# Shaping a minibinder for a DUF2262 protein

How can a small helical protein cover a surface that is both oily and charged? The site on this DUF2262 domain-containing protein from Bacteroidota mixes methionines and aromatic rings with glycines, which leave backbone exposed, and with acidic side chains, which are costly to bury without a polar partner.

Target sequence: MKKELANPPSNERDRELWMQHGAGYIIFENIRKYAIDRLPAEIDENLREAHLKTIDNTIYGMMMQMDGIFDPLENENYHLALQTTIVLYEDGEVIEELNTLDGDGMCMGFHGWMENDFGNDEIVNH

Starting binder, 68 residues: NTDLRFGMYAARYFLENDGLIKQIRHIVDRMQEYKARYEKDPDVDKEMLAEAIELLERLTAKLEKLEQ

The two are predicted to dock like this:
């Protein structure tokens, strides 16, 4: 990942959304891009499209998990939870945290990120 | 109004494609929150809000059919 992070917006609500879109940007630039880059270059186009759908369905399923949409893994006394927190650092110090369970939803962001829309506030500098 | 725009992306997708009931309900709930927030906001893009409300109504109707 080579891009330079833009400065966070000063408005609290705008910054919360920016953090979620930034998490989406990180997932798309790292996880999605890695998976697509692993596909053979000389693959049949129909098979390539099927793999792209599987990659995107897998990422969406991960985002549903981050949003708490799936049923918990539990019994009468215990449960296991996967929790994801987006952490904003300033000069190496944590200044803000956003648990993805508490945000608008990674799933709400996904459809715009597929259109290369990461919100009104830039995630990365040009 | 970024949250409103992103809710509209999601709504358009699930009007044309299948999804899990919980997934569609999540989107409907978020868009209802956006509607409540932005109906009181004098600075909101009125045209976008009107379009978002129409999408919300259509998606809500679809959700009701799925829950039957």
């Amino acid at each position: 990942m080579k891009k330079e992070l833009a400065n966070p917006p000063s408005n609290e609500r705008d910054r919360e959304l920016w953090m979620q879109h930034g998490a989406g940007y990180i997932i798309f630039e790292n996880i999605r891009k890695y998976a697509i880059d692993r596909l053979p270059a000389e693959i049949d186009e129909n098979l390539r499209e099927a793999h792209l759908k599987t990659i995107d369905n897998t990422i969406y399923g991960m985002m549903m998990q981050m949003d708490g949409i799936f049923d918990p893994l539990e019994n009468e006394n215990y449960h296991l939870a996967l929790q994801t927190t987006i952490v904003l650092y300033e000069d190496g110090e944590v200044i803000e945290e956003l648990n993805t369970l508490d945000g608008d939803g990674m799933c709400m962001g996904f459809h715009g990120w597929m259109e290369n829309d990461f919100g009104n506030d830039e995630i990365v500098n040009h | 109004n970024t949250d409103l725009r992103f809710g509209m992306y999601a709504a358009r997708y699930f009007l044309e494609n299948d999804g899990l009931i919980k997934q569609i309900r999540h989107i409907v709930d978020r868009m209802q929150e956006y509607k409540a927030r932005y109906e009181k906001d004098p600075d909101v893009d009125k045209e976008m809000l009107a379009e978002a409300i129409e999408l919300l109504e259509r998606l809500t109707a679809k959700l009701e059919k799925l829950e039957q």

Every structure and effect on binding here is a computed prediction, presumably a reasonable guess but never a measurement.

The binder's first helix lies along target His21 and the stretch from Gly109 to Asn120. Its second helix faces target Tyr60, Met64, Ile69, Asp104 and Met108. Each variant makes substitutions in the parent, the best binder so far, and replaces it only by scoring higher.

## Y9L and I27W

What follows from putting leucine at position 9 in the first helix and tryptophan at 27 in the second?

The variant scores far below the parent. Binder Tyr9 lies against target His111, Gly112, Glu115 and Asp117 and hydrogen-bonds to Asp117, whereas leucine reaches only His111. Trp27 extends from target Met108 to Gly105 and Cys107. Losing the tyrosine and crowding position 27 are both plausible costs.

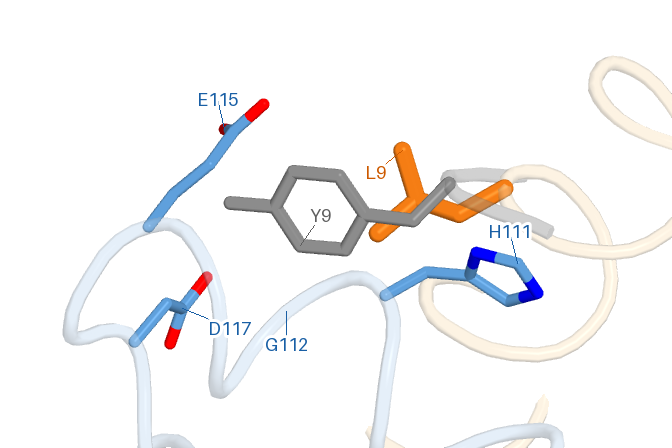
Y9L beside target His111, Gly112, Glu115 and Asp117, with the old side chain gray, the new one orange and target residues blue. These views use one predicted model apiece and draw its polar contacts as dashes; the discussion ignores those that don't recur across predictions.

## D3N and R5K

How does the first helix take two conservative substitutions, D3N and R5K?

The modelled interface deteriorates. Binder Asn3 replaces a repulsion from target Asp104 with a hydrogen bond, but gives up the salt bridge to target Arg13. Lys5 keeps arginine's links to target Asp117 and Asn120. The lost bridge may be responsible, although neither substitution is tested alone.

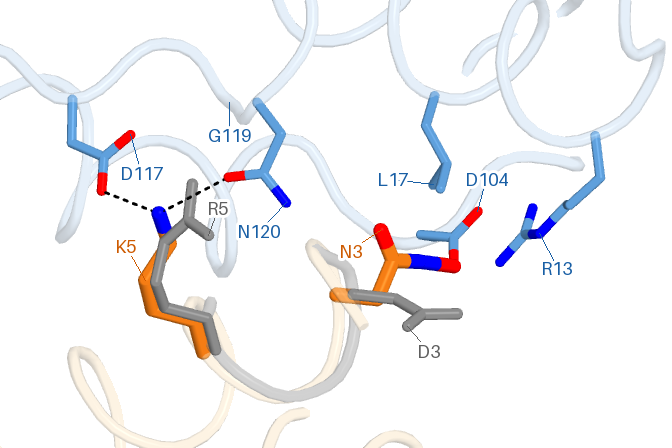
D3N and R5K among target Arg13, Leu17, Asp104, Asp117 and Asn120.

## F14M

Does it matter whether position 14 in the first helix holds phenylalanine or methionine?

The two score about level, and the parent stays. Met14 keeps the contact with target Tyr60 but not with His111, which suggests that the ring is not essential here.

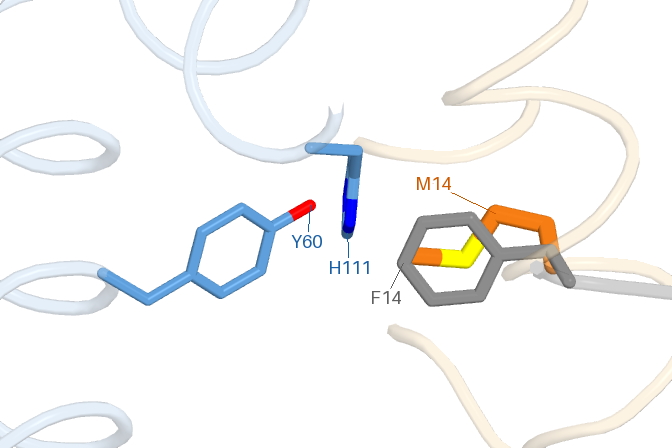
F14M beside target Tyr60 and His111.

## Y34L

What happens when Tyr34 in the binder's second helix becomes leucine?

This variant comes out behind in the prediction. Tyrosine rests against target Asp104 and hydrogen-bonds to it, while leucine only grazes target Met108. The acidic loop residue probably benefits from a hydroxyl partner, which leucine cannot supply.

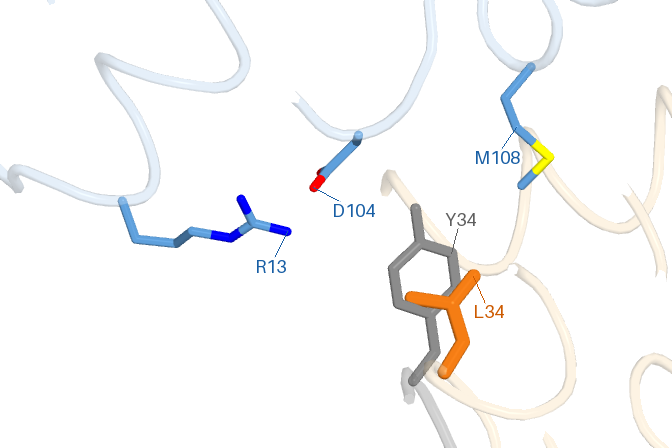
Y34L with target Arg13, Asp104 and Met108.

## Q23L

How does leucine fare in place of Gln23 in the binder's second helix?

It scores above the parent, and Q23L is carried forward. Glutamine holds a polar amide against target Tyr60 and Met64. Leucine keeps both neighbours and adds target Cys107, while binder Leu20 gains contact with target Phe70. A hydrocarbon likely suits this oily patch because it buries no unpaired polar group.

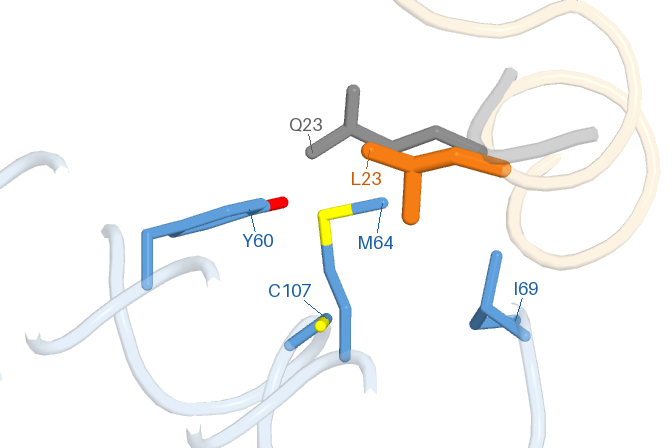
Q23L among target Tyr60, Met64, Ile69 and Cys107.

## A10D and I27W

What is the effect of A10D in the first helix together with I27W?

The modelled interface deteriorates sharply. Binder Ala10 sits against target His111, and aspartate hydrogen-bonds to it instead. Trp27 again spreads over target Gly105, Cys107 and Met108, while binder Phe14 and Leu20 lose hydrophobic contacts. A partly buried charge, an oversized ring or both may outweigh the new bond.

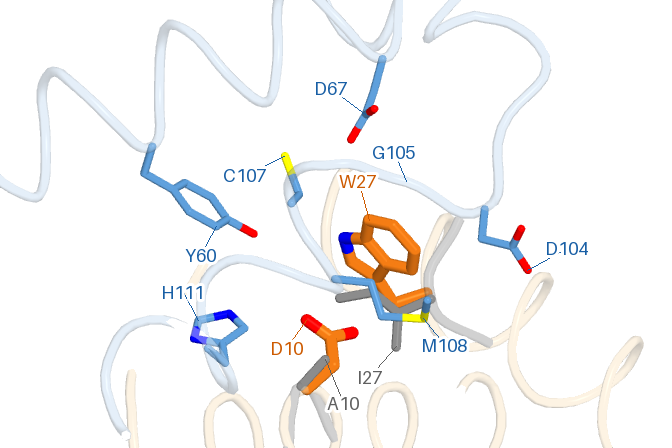
A10D and I27W near target Tyr60, Gly105, Cys107, Met108 and His111.

## R5L and Y13H

Where does the binder stand with R5L and Y13H in its first helix?

It comes out far behind in the prediction. Binder Arg5 forms a salt bridge with target Asp117 and a hydrogen bond with Asn120, and leucine makes neither. Binder Phe6 also shifts away from target Gly112, Asp117 and Phe118. His13 meets target His111 as tyrosine does, so suspicion falls mainly on R5L, without proof.

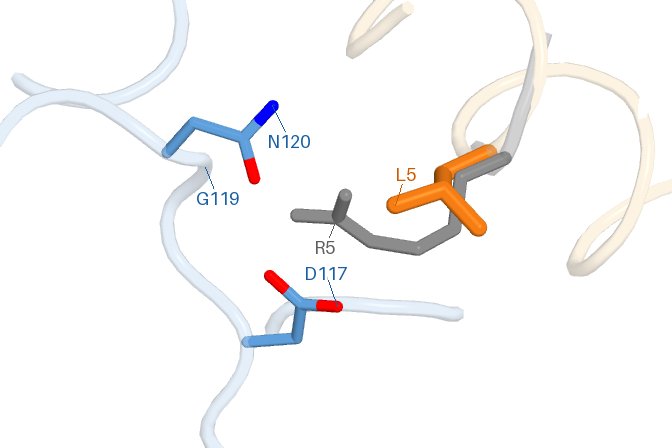
R5L beside target Asp117, Gly119 and Asn120.

## F6Y and K22E

What comes of adding a hydroxyl with F6Y and reversing a second-helix charge with K22E?

The pair scores below the parent. Binder Tyr6 gains hydrogen bonds to the target backbone from Asp117 to Gly119 but loses contact with Trp113. Glu22 forfeits lysine's salt bridge to target Asp71 and its hydrogen bond to the Ile69 backbone. An acid probably suits that acidic loop poorly, but the tyrosine's own effect remains unknown.

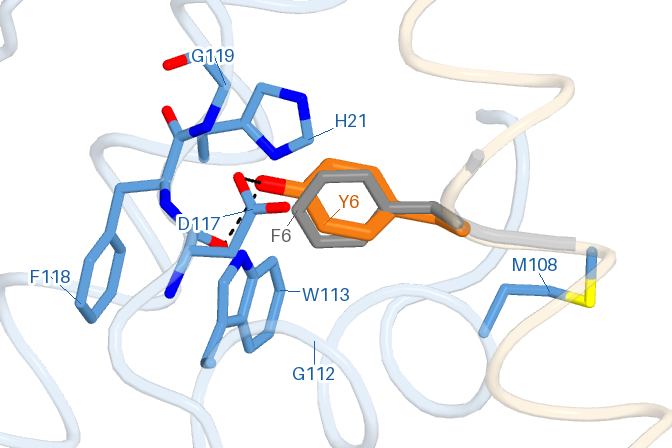
F6Y among target His21, Trp113, Asp117, Phe118 and Gly119.

## R5N

How does asparagine, polar but neutral, compare with binder Arg5?

The variant falls behind in the prediction. Asn5 scarcely reaches target Asp117, and both the salt bridge and the hydrogen bond to target Asn120 disappear. Polarity alone seems insufficient without arginine's length and charge.

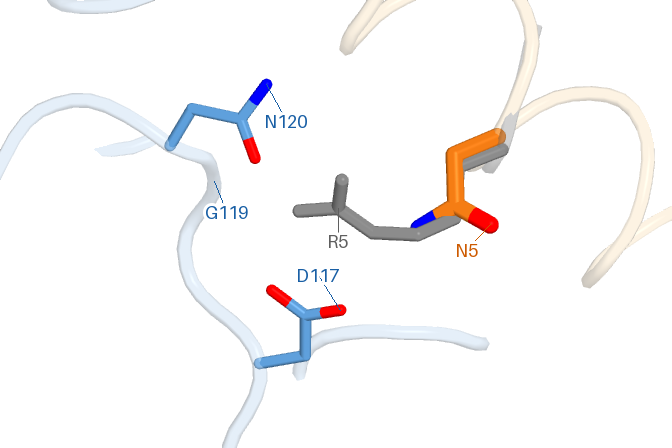
R5N beside target Asp117, Gly119 and Asn120.

## R5F

And what if binder Arg5 becomes phenylalanine?

This variant scores far below the parent. The ring finds no lasting contact with the target and leaves Asp117 and Asn120 without their arginine partner. Hydrophobic bulk appears to offer this polar loop nothing in exchange.

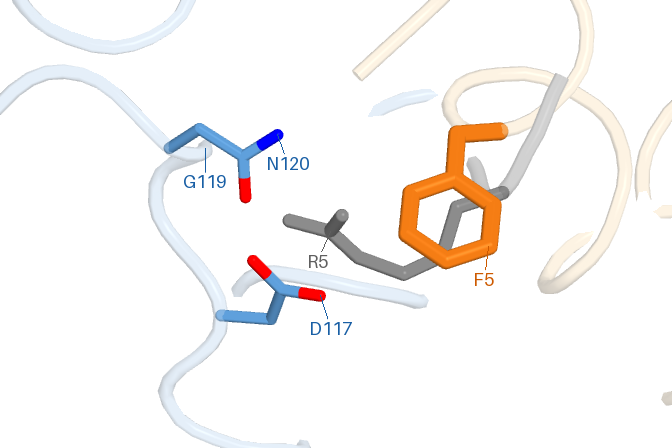
R5F with target Asp117, Gly119 and Asn120.

## T2D and H26F

What do T2D at the start of the first helix and H26F in the second do together?

The modelled interface improves, and both substitutions join Q23L in the parent. Binder Thr2, which touches target Leu17 in the outgoing parent, gives way to an aspartate that hydrogen-bonds to target His21 and the Asn120 backbone. Phe26 loses histidine's bond to the backbone of target Asp104, but keeps Ile69 and Met108 and adds Asp67 and Gly105. The gain could come from polar anchoring, broader packing or both.

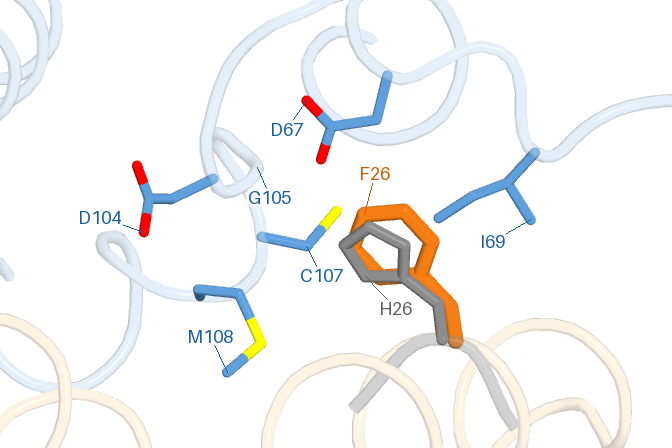
H26F among target Asp67, Ile69, Asp104, Gly105 and Met108.

## I27W

What does I27W do on its own?

It scores below the parent. Like isoleucine, tryptophan here contacts only target Met108, while binder Phe14 loses target Tyr60 and His111, and binder Lys22 loses its backbone hydrogen bond. The large ring plausibly nudges other side chains out of place, and may contribute to both earlier I27W results.

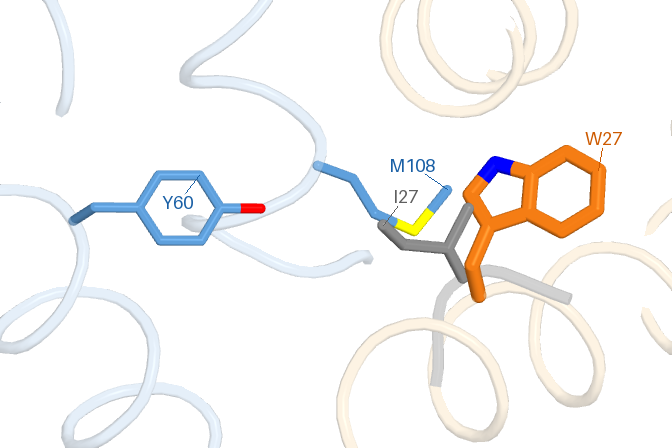
I27W beside target Tyr60 and Met108.

## F6W

How does the interface respond when binder Phe6 grows into tryptophan?

It deteriorates in the model. Phenylalanine nestles among target His21, Trp113, Asp117, Phe118 and the glycines at 109, 112 and 119. Tryptophan leaves Gly112 and the Asp117 loop for target Leu17, Gln20, Asp104 and Met108. The glycine-lined hollow apparently fits the smaller ring better.

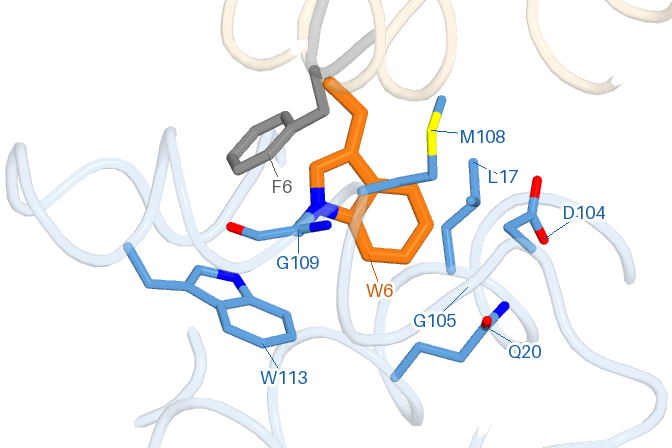
F6W among target Leu17, Gln20, Asp104, Met108, Gly109 and Trp113.

## G7L and R37Q

What results from combining G7L in the first helix with R37Q in the second?

The prediction puts this variant far behind. Gln37 removes a positive charge near target Arg13. Leu7 presses on target Met108, which glycine hardly reaches, but binder Phe26 and Ile27 both lose that methionine. Leucine may be displacing the second helix, though its effect is not isolated.

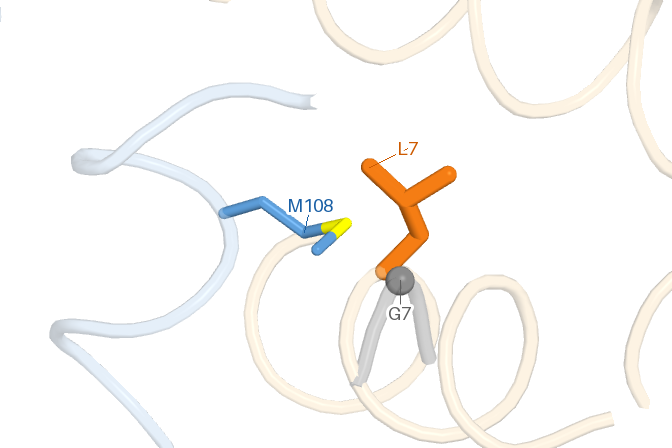
G7L beside target Met108.

## G7L and F26M

What if G7L is paired with F26M instead?

The variant scores far below the parent. Leu7 again meets target Met108. Met26 keeps target Ile69 and Met108 but loses Asp67 and Gly105, and binder Leu23 parts from target Met64 and Cys107. Both G7L variants disturb second-helix contacts, suggesting little room at position 7, although losing the ring may also hurt.

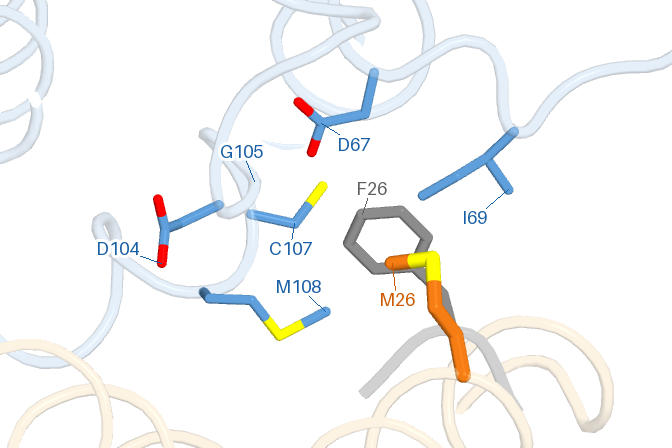
F26M among target Asp67, Ile69, Gly105 and Met108.

## I27M and Y34V

How does the second helix fare with I27M and Y34V?

The modelled interface deteriorates. Met27 adds target Cys107 to its Met108 contact, but binder Phe26 loses Met108. Val34 has no stable target contact, so the hydrogen bond to Asp104 goes. That loss echoes Y34L and could explain the result, leaving methionine's share uncertain.

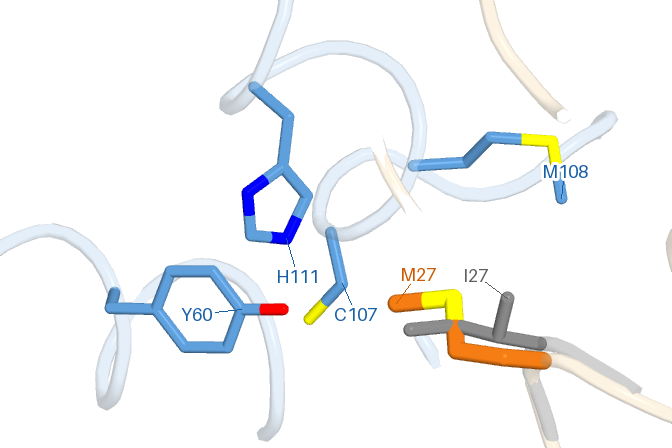
I27M with target Tyr60, Cys107, Met108 and His111.

## L23F

What changes when binder Leu23 becomes phenylalanine?

The variant comes out behind in the prediction. The ring keeps target Tyr60 and Met64 but trades Cys107 for Ile69, and binder Lys22 loses its hydrogen bond to the Ile69 backbone. Shape seems to matter here as well as hydrophobicity.

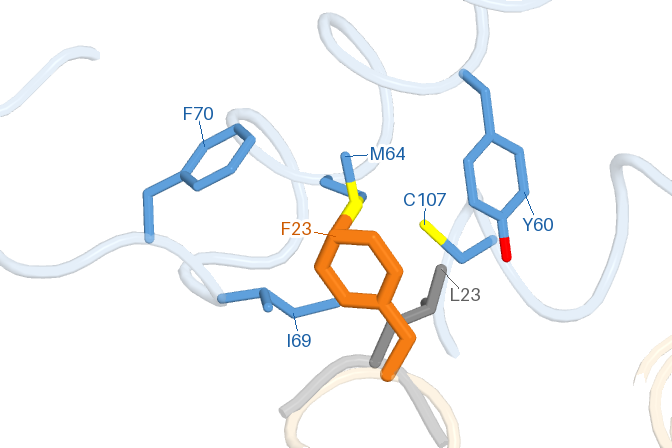
L23F among target Tyr60, Met64, Ile69, Phe70 and Cys107.

## F6R and L23Q

Where do arginine at position 6 and a return to glutamine at 23 leave the binder?

It scores below the parent. Arg6 touches target His21 and hydrogen-bonds to the Gly105 backbone, but abandons the rest of phenylalanine's hollow. Gln23 loses target Cys107. Both substitutions remove nonpolar packing, and earlier variants suggest that each carries a cost.

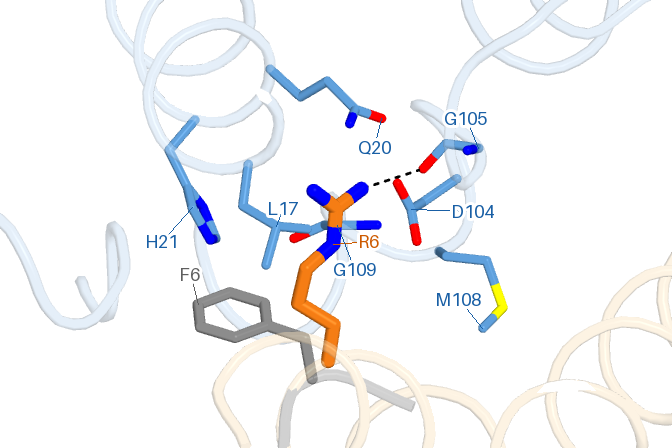
F6R near target Leu17, His21, Asp104, Gly105 and Gly109.

## K22R

Does arginine in place of binder Lys22 make a difference?

The prediction is essentially unchanged, so lysine stays. Either side chain lies against target Ile69, hydrogen-bonds to its backbone and forms a salt bridge with target Asp71. A long, positive side chain of either kind seems to serve.

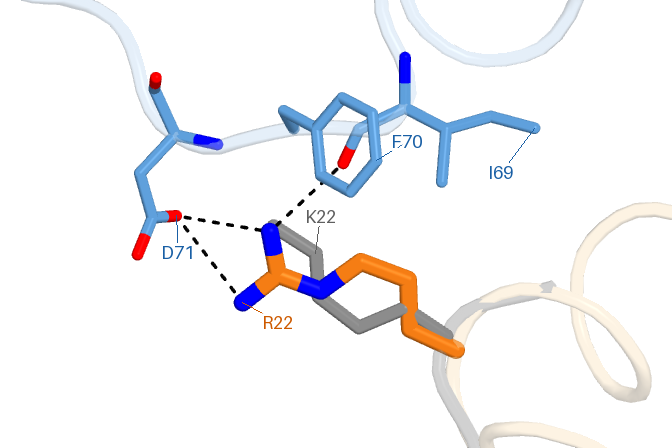
K22R beside target Ile69, Phe70 and Asp71.

## What this target wants from a binder

The best design carries T2D, Q23L and H26F. It scores far above the starting binder, and its interface is predicted with confidence.

Final sequence: NDDLRFGMYAARYFLENDGLIKLIRFIVDRMQEYKARYEKDPDVDKEMLAEAIELLERLTAKLEKLEQ

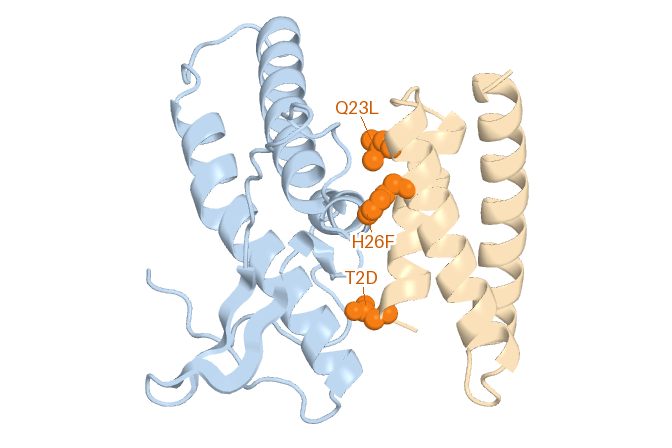
The final complex, with the target pale blue, the binder pale orange and the side chains changed by T2D, Q23L and H26F as orange spheres.

On the binder's first helix, the predictions favor Phe6 in the glycine-lined hollow beside target Trp113, and the long, positive Arg5 reaching target Asp117 and Asn120. Binder Tyr9 hydrogen-bonds to target Asp117, Asp2 to target His21, and Asp3 pairs with target Arg13, although the evidence for these positions comes only from paired substitutions. Position 14 accepts phenylalanine or methionine.

On the second helix, they favor a fitted hydrophobic face: Leu23 against target Tyr60, Met64 and Cys107, Ile27 on target Met108, and Phe26, whose gain comes jointly with Asp2, across target Ile69 and Met108. Polar partners flank that face, with lysine or arginine at 22 for target Asp71 and Tyr34 for target Asp104.

The predictions argue against neutral side chains at binder position 5, tryptophan at 6 or 27, phenylalanine at 23 and aliphatic residues at 34. Less directly, they disfavor bulk at 7 and acids at 10 or 22. A new contact is no guarantee of better predicted binding, especially when it displaces neighbours that already fit.